# Tuning a nanobody against a SprT-like protein

The surface this nanobody covers is a largely hydrophobic stretch of helices and a neighbouring strand, edged with charged side chains. It belongs to the target, a SprT-like domain-containing protein from Capnocytophaga canimorsus. All three of the binder's CDR loops meet it, as does part of the framework.

Target sequence: MKDTFFIRLLNDVLKRDKLEKHLKKVIAYTFEQMEKYEVDYTLFFTKSRRYKGCCFGATKKIALVLTYGRSNFYYNLADVKNTILHEIAHAVVGVRYGHRKEWQDKAREMGVTWTKKYRR

Starting nanobody: QVQLVESGGGLVQAGGSLRLSCAASGSVSFIFATGWYRQAPGKERELVAAISFDGDTNYADSVKGRFTISRDNAKNTVYLQMNSLKPEDTAVYYCNFLVYKRRRKKLSEYEYWGKGTPVTVSS

In silico complex, binder last:
């Protein structure tokens, strides 16, 4: 039996009926790319002043920053897409490599851009 | 398939505390919201506390100031800290996860419920 009876109860109390269209685009892109690169991670949102995203290899989670500084980061679709691919590259090569050559080679192949200089 | 496992219930004296946990097993794509409901004998199931993907919380008036919802996204786990418990808090407590999953290139909404964990608060 499906649990559809309660599908809207939590939304009604939170007064949040649906995900907004822009956030749905972010989530859909994330899982489209996860499918393409054959990784099966859970996405969740967080807040941070230091990082735009994080990959947790042991638990197969990707955190995407909802608010970075004082801005809702997810409205900048190009930046959020780049961050998602950055984290998926960690999932693909393994988080143990950090930003070393193994990550950099994959990230470049995936079209990720970054400004920090990482160890070769 | 997603499966929810509650723990932390039991028998406690009035004025005491309990901490409920609910962990989602399996591959969960995106958790939109999680929460706790309760149902006492002869009563309708009611929302106790909820937390959304962006951290917003909501509490039933009867538990405000006594109960705190929190979550650990890395563990797909939601918690309910219940302090200053009263006999009126006696109920079966159910966790609920509202989830989006991608299926056939489409995001779809799913709602999962735990089996419930009994809480009894004695005088």
């Amino acid at each position: 039996m499906k649990d559809t009876f309660f599908i809207r109860l939590l939304n009604d109390v939170l007064k949040r009926d649906k995900l907004e269209k822009h956030l749905k685009k972010v989530i859909a892109y994330t899982f489209e790319q996860m499918e393409k690169y054959e990784v099966d991670y859970t996405l969740f949102f967080t807040k941070s002043r230091r990082y735009k995203g994080c990959c947790f290899g042991a638990t197969k989670k990707i955190a995407l920053v909802l608010t970075y500084g004082r801005s809702n980061f997810y409205y900048n679709l190009a930046d959020v897409k780049n961050t998602i691919l950055h984290e998926i590259a960690h999932a693909v090569v393994g988080v143990r490599y950090g930003h070393r050559k193994e990550w950099q080679d994959k990230a470049r192949e995936m079209g990720v851009t970054w400004t920090k200089k990482y160890r070769r | 398939q997603v499966q929810l496992v509650e723990s932390g219930g039991g028998l406690v004296q009035a004025g005491g505390s309990l901490r409920l946990s609910c962990a989602a097993s399996g591959s969960v794509s995106f958790i939109f919201a999680t929460g706790w409901y309760r149902q006492a004998p002869g009563k309708e199931r009611e929302l106790v506390a909820a937390i959304s993907f962006d951290g917003d919380t909501n509490y039933a008036d009867s538990v405000k100031g006594r109960f705190t919802i929190s979550r650990d996204n890395a563990k797909n786990t939601v918690y309910l800290q219940m302090n200053s418990l009263k006999p009126e808090d006696t109920a079966v407590y159910y966790c609920n996860f509202l989830v989006y999953k991608r299926r056939r290139k489409k995001l779809s909404e799913y709602e999962y419920w735990g089996k419930g964990t009994p809480v009894t608060v004695s005088s």

Every verdict on binding is a prediction from a modelled interface, so structures and outcomes alike are computed, not measured. Each candidate makes one change to the parent, the best design so far, and is compared with it. Numbering is sequential along each chain and follows no antibody scheme.

## 1. What does F32->L do in CDR1?

F32->L is predicted to be deleterious, and the parent stays. Binder F32 rests against target loop residue L19. Leucine is also hydrophobic but lacks the broad ring. This candidate cannot be placed reliably on the target, so there are no new contacts to explain the loss.

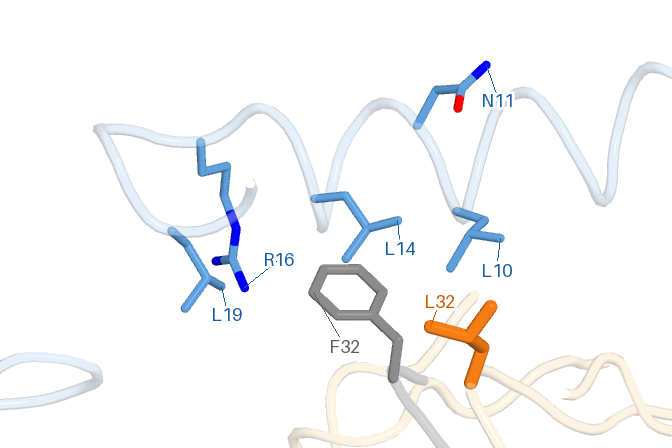
F32->L near target L14, R16 and L19, with the old side chain gray, the new one orange and target residues blue. The close-ups each come from a single predicted structure, whose polar contacts are dashed; the discussion ignores those that don't recur across predictions.

## 2. How does S29->Q fare in CDR1?

The predicted effect of S29->Q is positive, and this candidate becomes the parent. Like serine, glutamine lies against target F31 and makes a backbone-to-backbone hydrogen bond with target strand residue L43. Binder V28 loses its backbone hydrogen bond to target T42. The longer side chain may cover F31 better, but the contacts alone do not explain the gain.

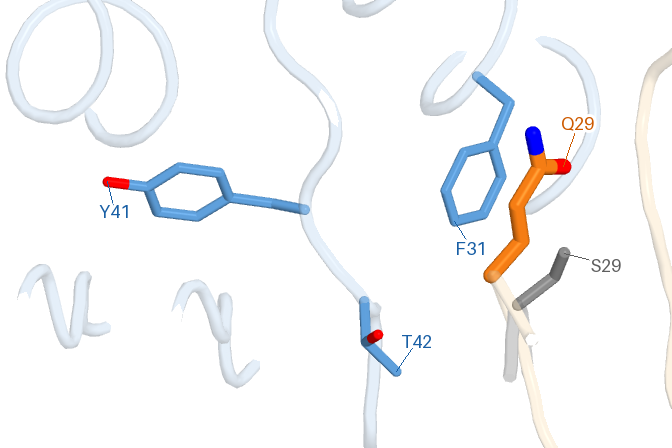
S29->Q beside target F31, Y41 and T42.

## 3. What follows from S52->V in CDR2?

S52->V is predicted to be neutral, so serine stays. Both side chains touch V13 on a target helix. Binder V28 regains its hydrogen bond to target T42 and binder F30 reaches target L23, with no clear net benefit.

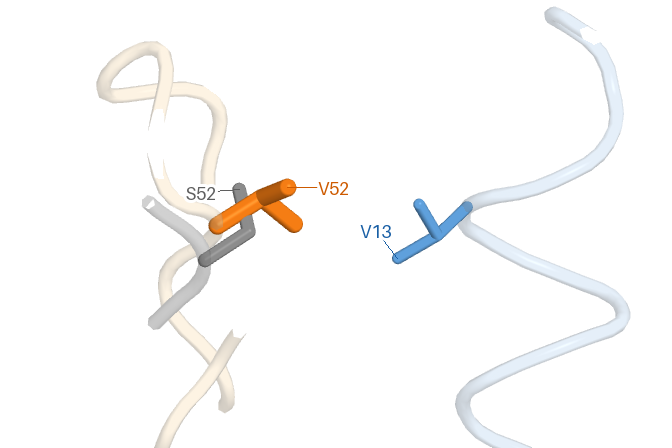
S52->V next to target V13.

## 4. What is the effect of F30->L in CDR1?

F30->L has a negative predicted effect and is dropped. Binder F30 sits between helix and strand, against target I27, L43 and F45. Leucine keeps these partners and adds target F31, which binder L107 also reaches. A flat ring may fill this hydrophobic patch better, even though leucine gains a neighbour.

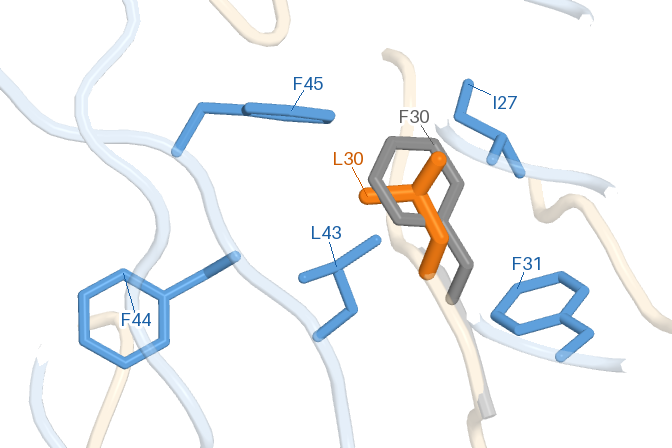
F30->L among target I27, F31, L43 and F45.

## 5. What happens with F53->V in CDR2?

F53->V is predicted to be strongly deleterious, leaving the parent in place. Binder F53 spans target helix residue L23 and strand residue F45. With valine, no dependable binding arrangement emerges. The short, branched side chain plausibly cannot replace the ring across that gap.

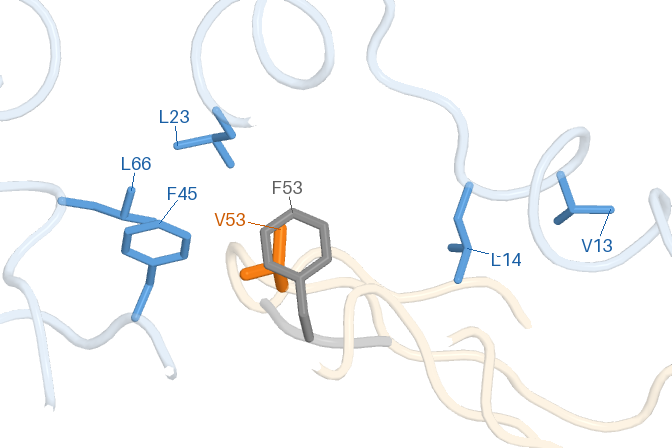
F53->V with target L23, F45 and L66.

## 6. What does E111->F do in CDR3?

E111->F is predicted to be beneficial and is carried forward. Glutamate touches target F6, whereas phenylalanine settles on neighbouring I7. A nonpolar ring probably suits this hydrophobic helix face better than a charge does. New hydrogen bonds, from binder Y100 to target R16 and binder W113 to target D3, may also contribute.

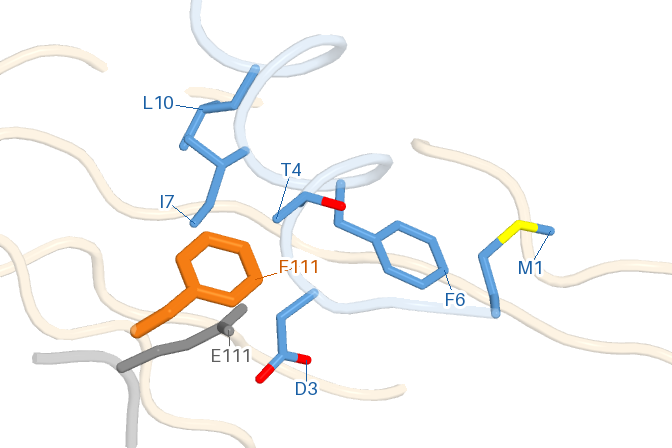
E111->F alongside target F6, I7 and L10.

## 7. How does CDR1 respond to F32->Q?

For F32->Q the predicted effect is negative, so phenylalanine remains. In this parent the ring leans on target R16, while glutamine only grazes target N11 and R16. Binder N76 also loses its hydrogen bond to target K61. The polar amide seems to give up packing without finding a firm partner.

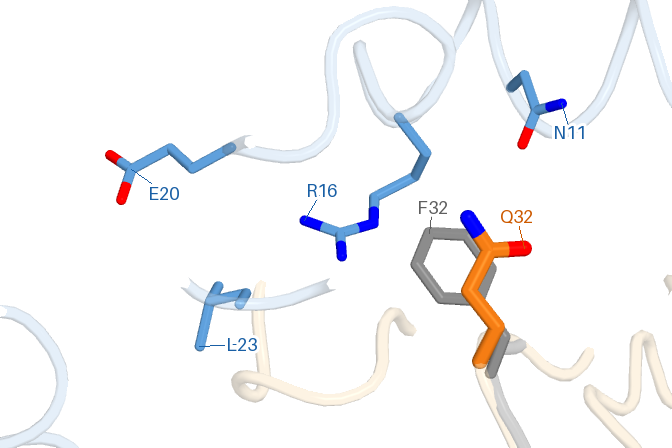
F32->Q near target N11, R16, E20 and L23.

## 8. What comes of F53->Q in CDR2?

The predicted effect of F53->Q is strongly negative, and the parent stands. Phenylalanine contacts target L19, L23 and F45, of which glutamine keeps only F45. Binder N58 and N73 gain hydrogen bonds to the target backbone, but these apparently cannot offset the lost hydrophobic packing.

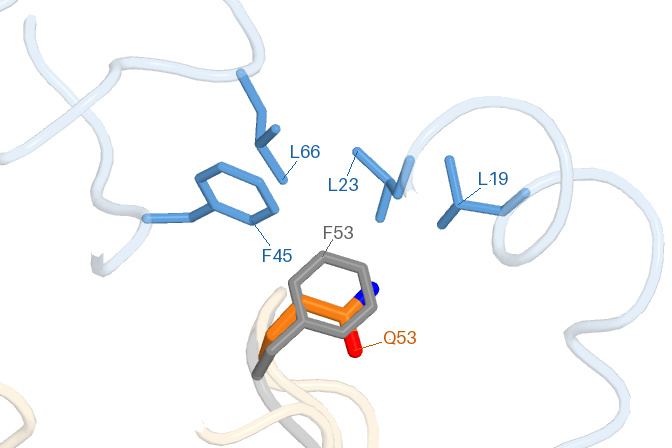
F53->Q facing target L19, L23, F45 and L66.

## 9. How does F53->L compare with the parent?

F53->L is predicted to be strongly deleterious and is set aside. The parent's ring meets target L19, L23 and F45, but the leucine candidate has no trustworthy placement. Since leucine is itself nonpolar, the site seems to need the ring's size or shape as well as its hydrophobicity.

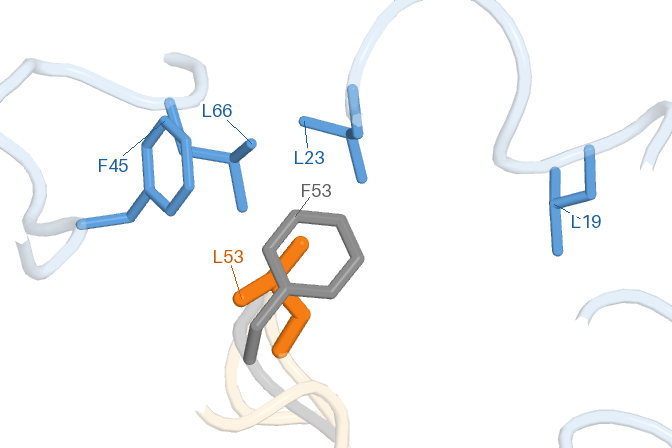
F53->L with target L19, L23, F45 and L66.

## 10. What does F32->L do in the current parent?

With Q29 and F111 in the binder, F32->L is predicted to be neutral and is not adopted. Position 32 moves from target R16 to target L19. Binder Y100 and E109 lose their hydrogen bond and salt bridge to R16, while Y100 gains target I27. New hydrophobic contacts may balance the lost polar ones. Comparison with candidate 1 shows that a change's outcome can depend on its parent.

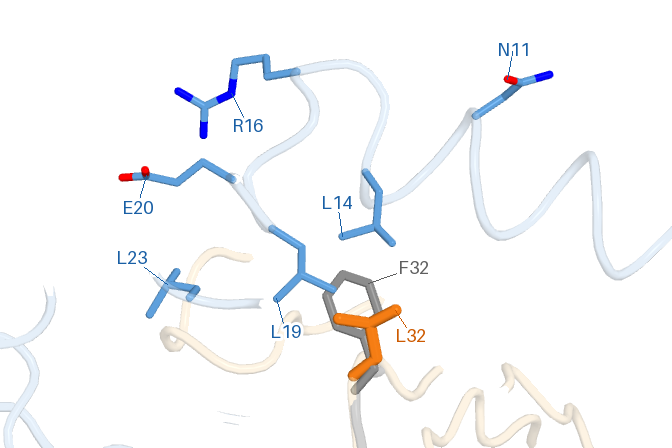
F32->L amid target L14, R16, L19 and L23.

## 11. How does F30->V fare in CDR1?

F30->V has a strongly negative predicted effect, so the parent is kept. Valine retains target I27 and L43 and adds F31, but no longer reaches target F45. Leucine keeps that contact and costs less in candidate 4, which suggests that bulk and reach matter here.

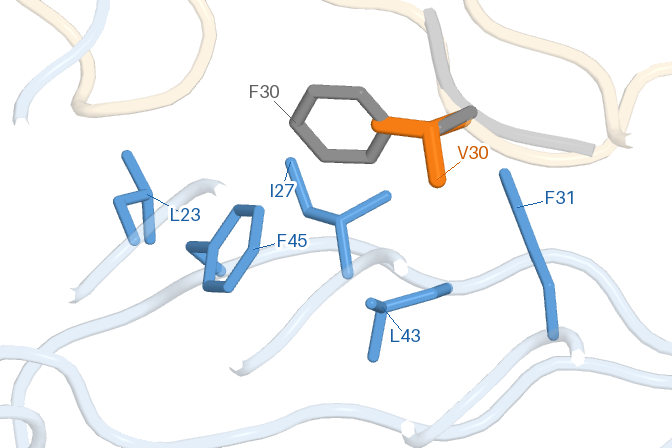
F30->V among target I27, F31, L43 and F45.

## 12. What happens with N58->G in CDR2?

N58->G is predicted to be strongly deleterious and is discarded. Asparagine rests on target V13, whereas glycine holds no lasting contact. The nanobody shifts, and binder F32, R45 and L47 lose target R16, F6 and V13, respectively. Removing the side chain and loosening the backbone may take away a support that positions the binder on this helix.

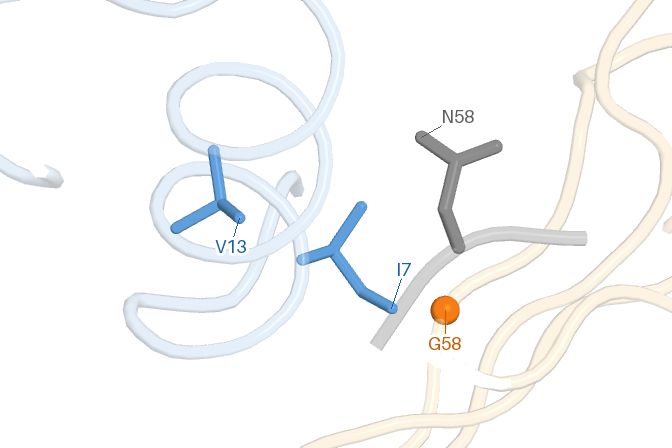
N58->G with target I7 and V13.

## 13. What is the effect of F53->P in CDR2?

For F53->P the predicted effect is strongly negative, and the parent is unchanged. Phenylalanine covers target L19, L23 and F45, while the proline complex is too uncertain to interpret. Proline lacks the aromatic surface and restricts the backbone, so it may also distort the loop.

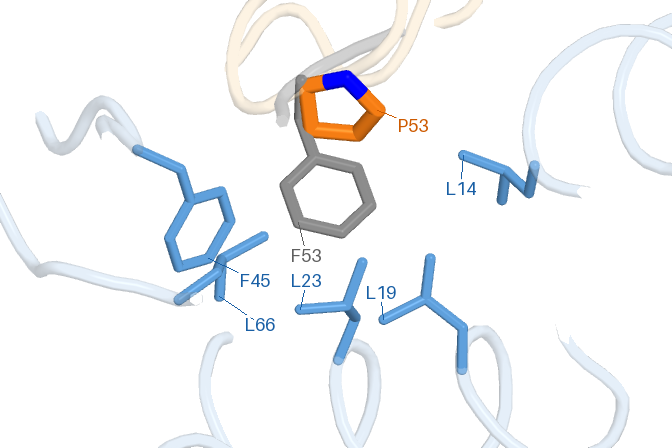
F53->P near target L19, L23 and F45.

## 14. What follows from S52->A in CDR2?

S52->A is predicted to be beneficial, giving a new parent. Alanine keeps serine's contact with target L14 and adds target K18. Binder F32 switches from target R16 to K18, and binder D54 and D56 also close against that lysine. Losing the hydroxyl may let the loop settle around K18. Valine's neutral result, in an earlier parent, suggests that small size matters too.

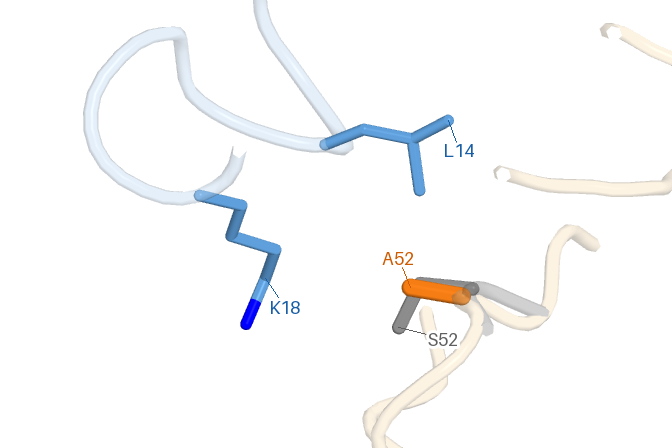
S52->A beside target L14 and K18.

## 15. What does A33->I do in CDR1?

The predicted effect of A33->I is negative, so alanine stays. Alanine only brushes target L14, while isoleucine presses on target L10 and L14. However, binder F32 and D54 lose target K18, including the D54 salt bridge, and binder D54 and D56 form salt bridges with target R16. The added bulk appears to gain local packing at the expense of the arrangement around K18.

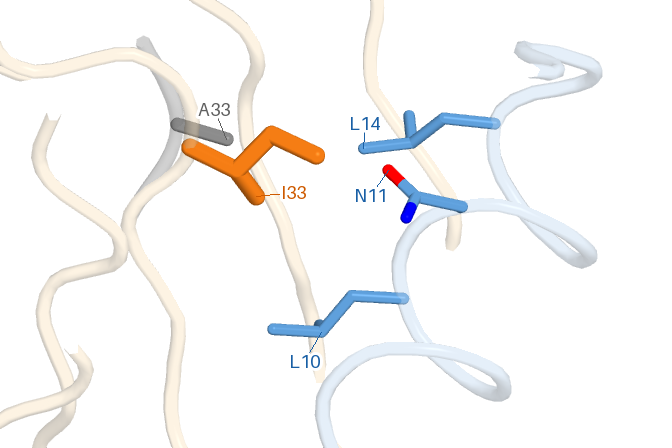
A33->I next to target L10, N11 and L14.

## The resulting design

Candidate 14 is the best overall. It carries S29->Q, E111->F and S52->A, whose combined predicted effect is strongly positive relative to the start, and its interface is modelled with confidence.

Final nanobody: QVQLVESGGGLVQAGGSLRLSCAASGSVQFIFATGWYRQAPGKERELVAAIAFDGDTNYADSVKGRFTISRDNAKNTVYLQMNSLKPEDTAVYYCNFLVYKRRRKKLSEYFYWGKGTPVTVSS

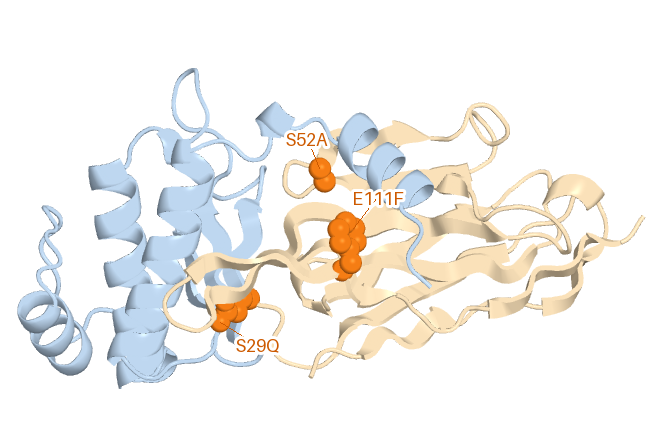
The whole final complex, with the target pale blue, the binder pale orange and the side chains that differ from the start as orange spheres.

## What this target wants from a binder

The predictions favor aromatic rings where the target's helix meets its strand. Binder F30 covers target I27, L43 and F45, and binder F53 covers target K18, L23 and F45. Every replacement tried at either position is predicted to be deleterious, though other aromatics are untested. Nearby, glutamine is preferred to serine at binder position 29, whose backbone pairs with target L43.

Along the target's N-terminal helix, the predictions favor phenylalanine over glutamate at binder position 111, against target I7 and L10, and they favor keeping binder N58 against target V13. Around target K18, they favor small residues at binder positions 33 and 52, with the acidic binder D54 and D56 supplying salt bridges. Binder position 32 suits a hydrophobic side chain, phenylalanine more dependably than leucine.

On the binder, the models advise against removing the ring at 30 or 53, placing glycine at 58 or glutamine at 32, and enlarging 33 to isoleucine. Extra contacts alone are a poor guide, since several candidates gain them and are still predicted to bind less well.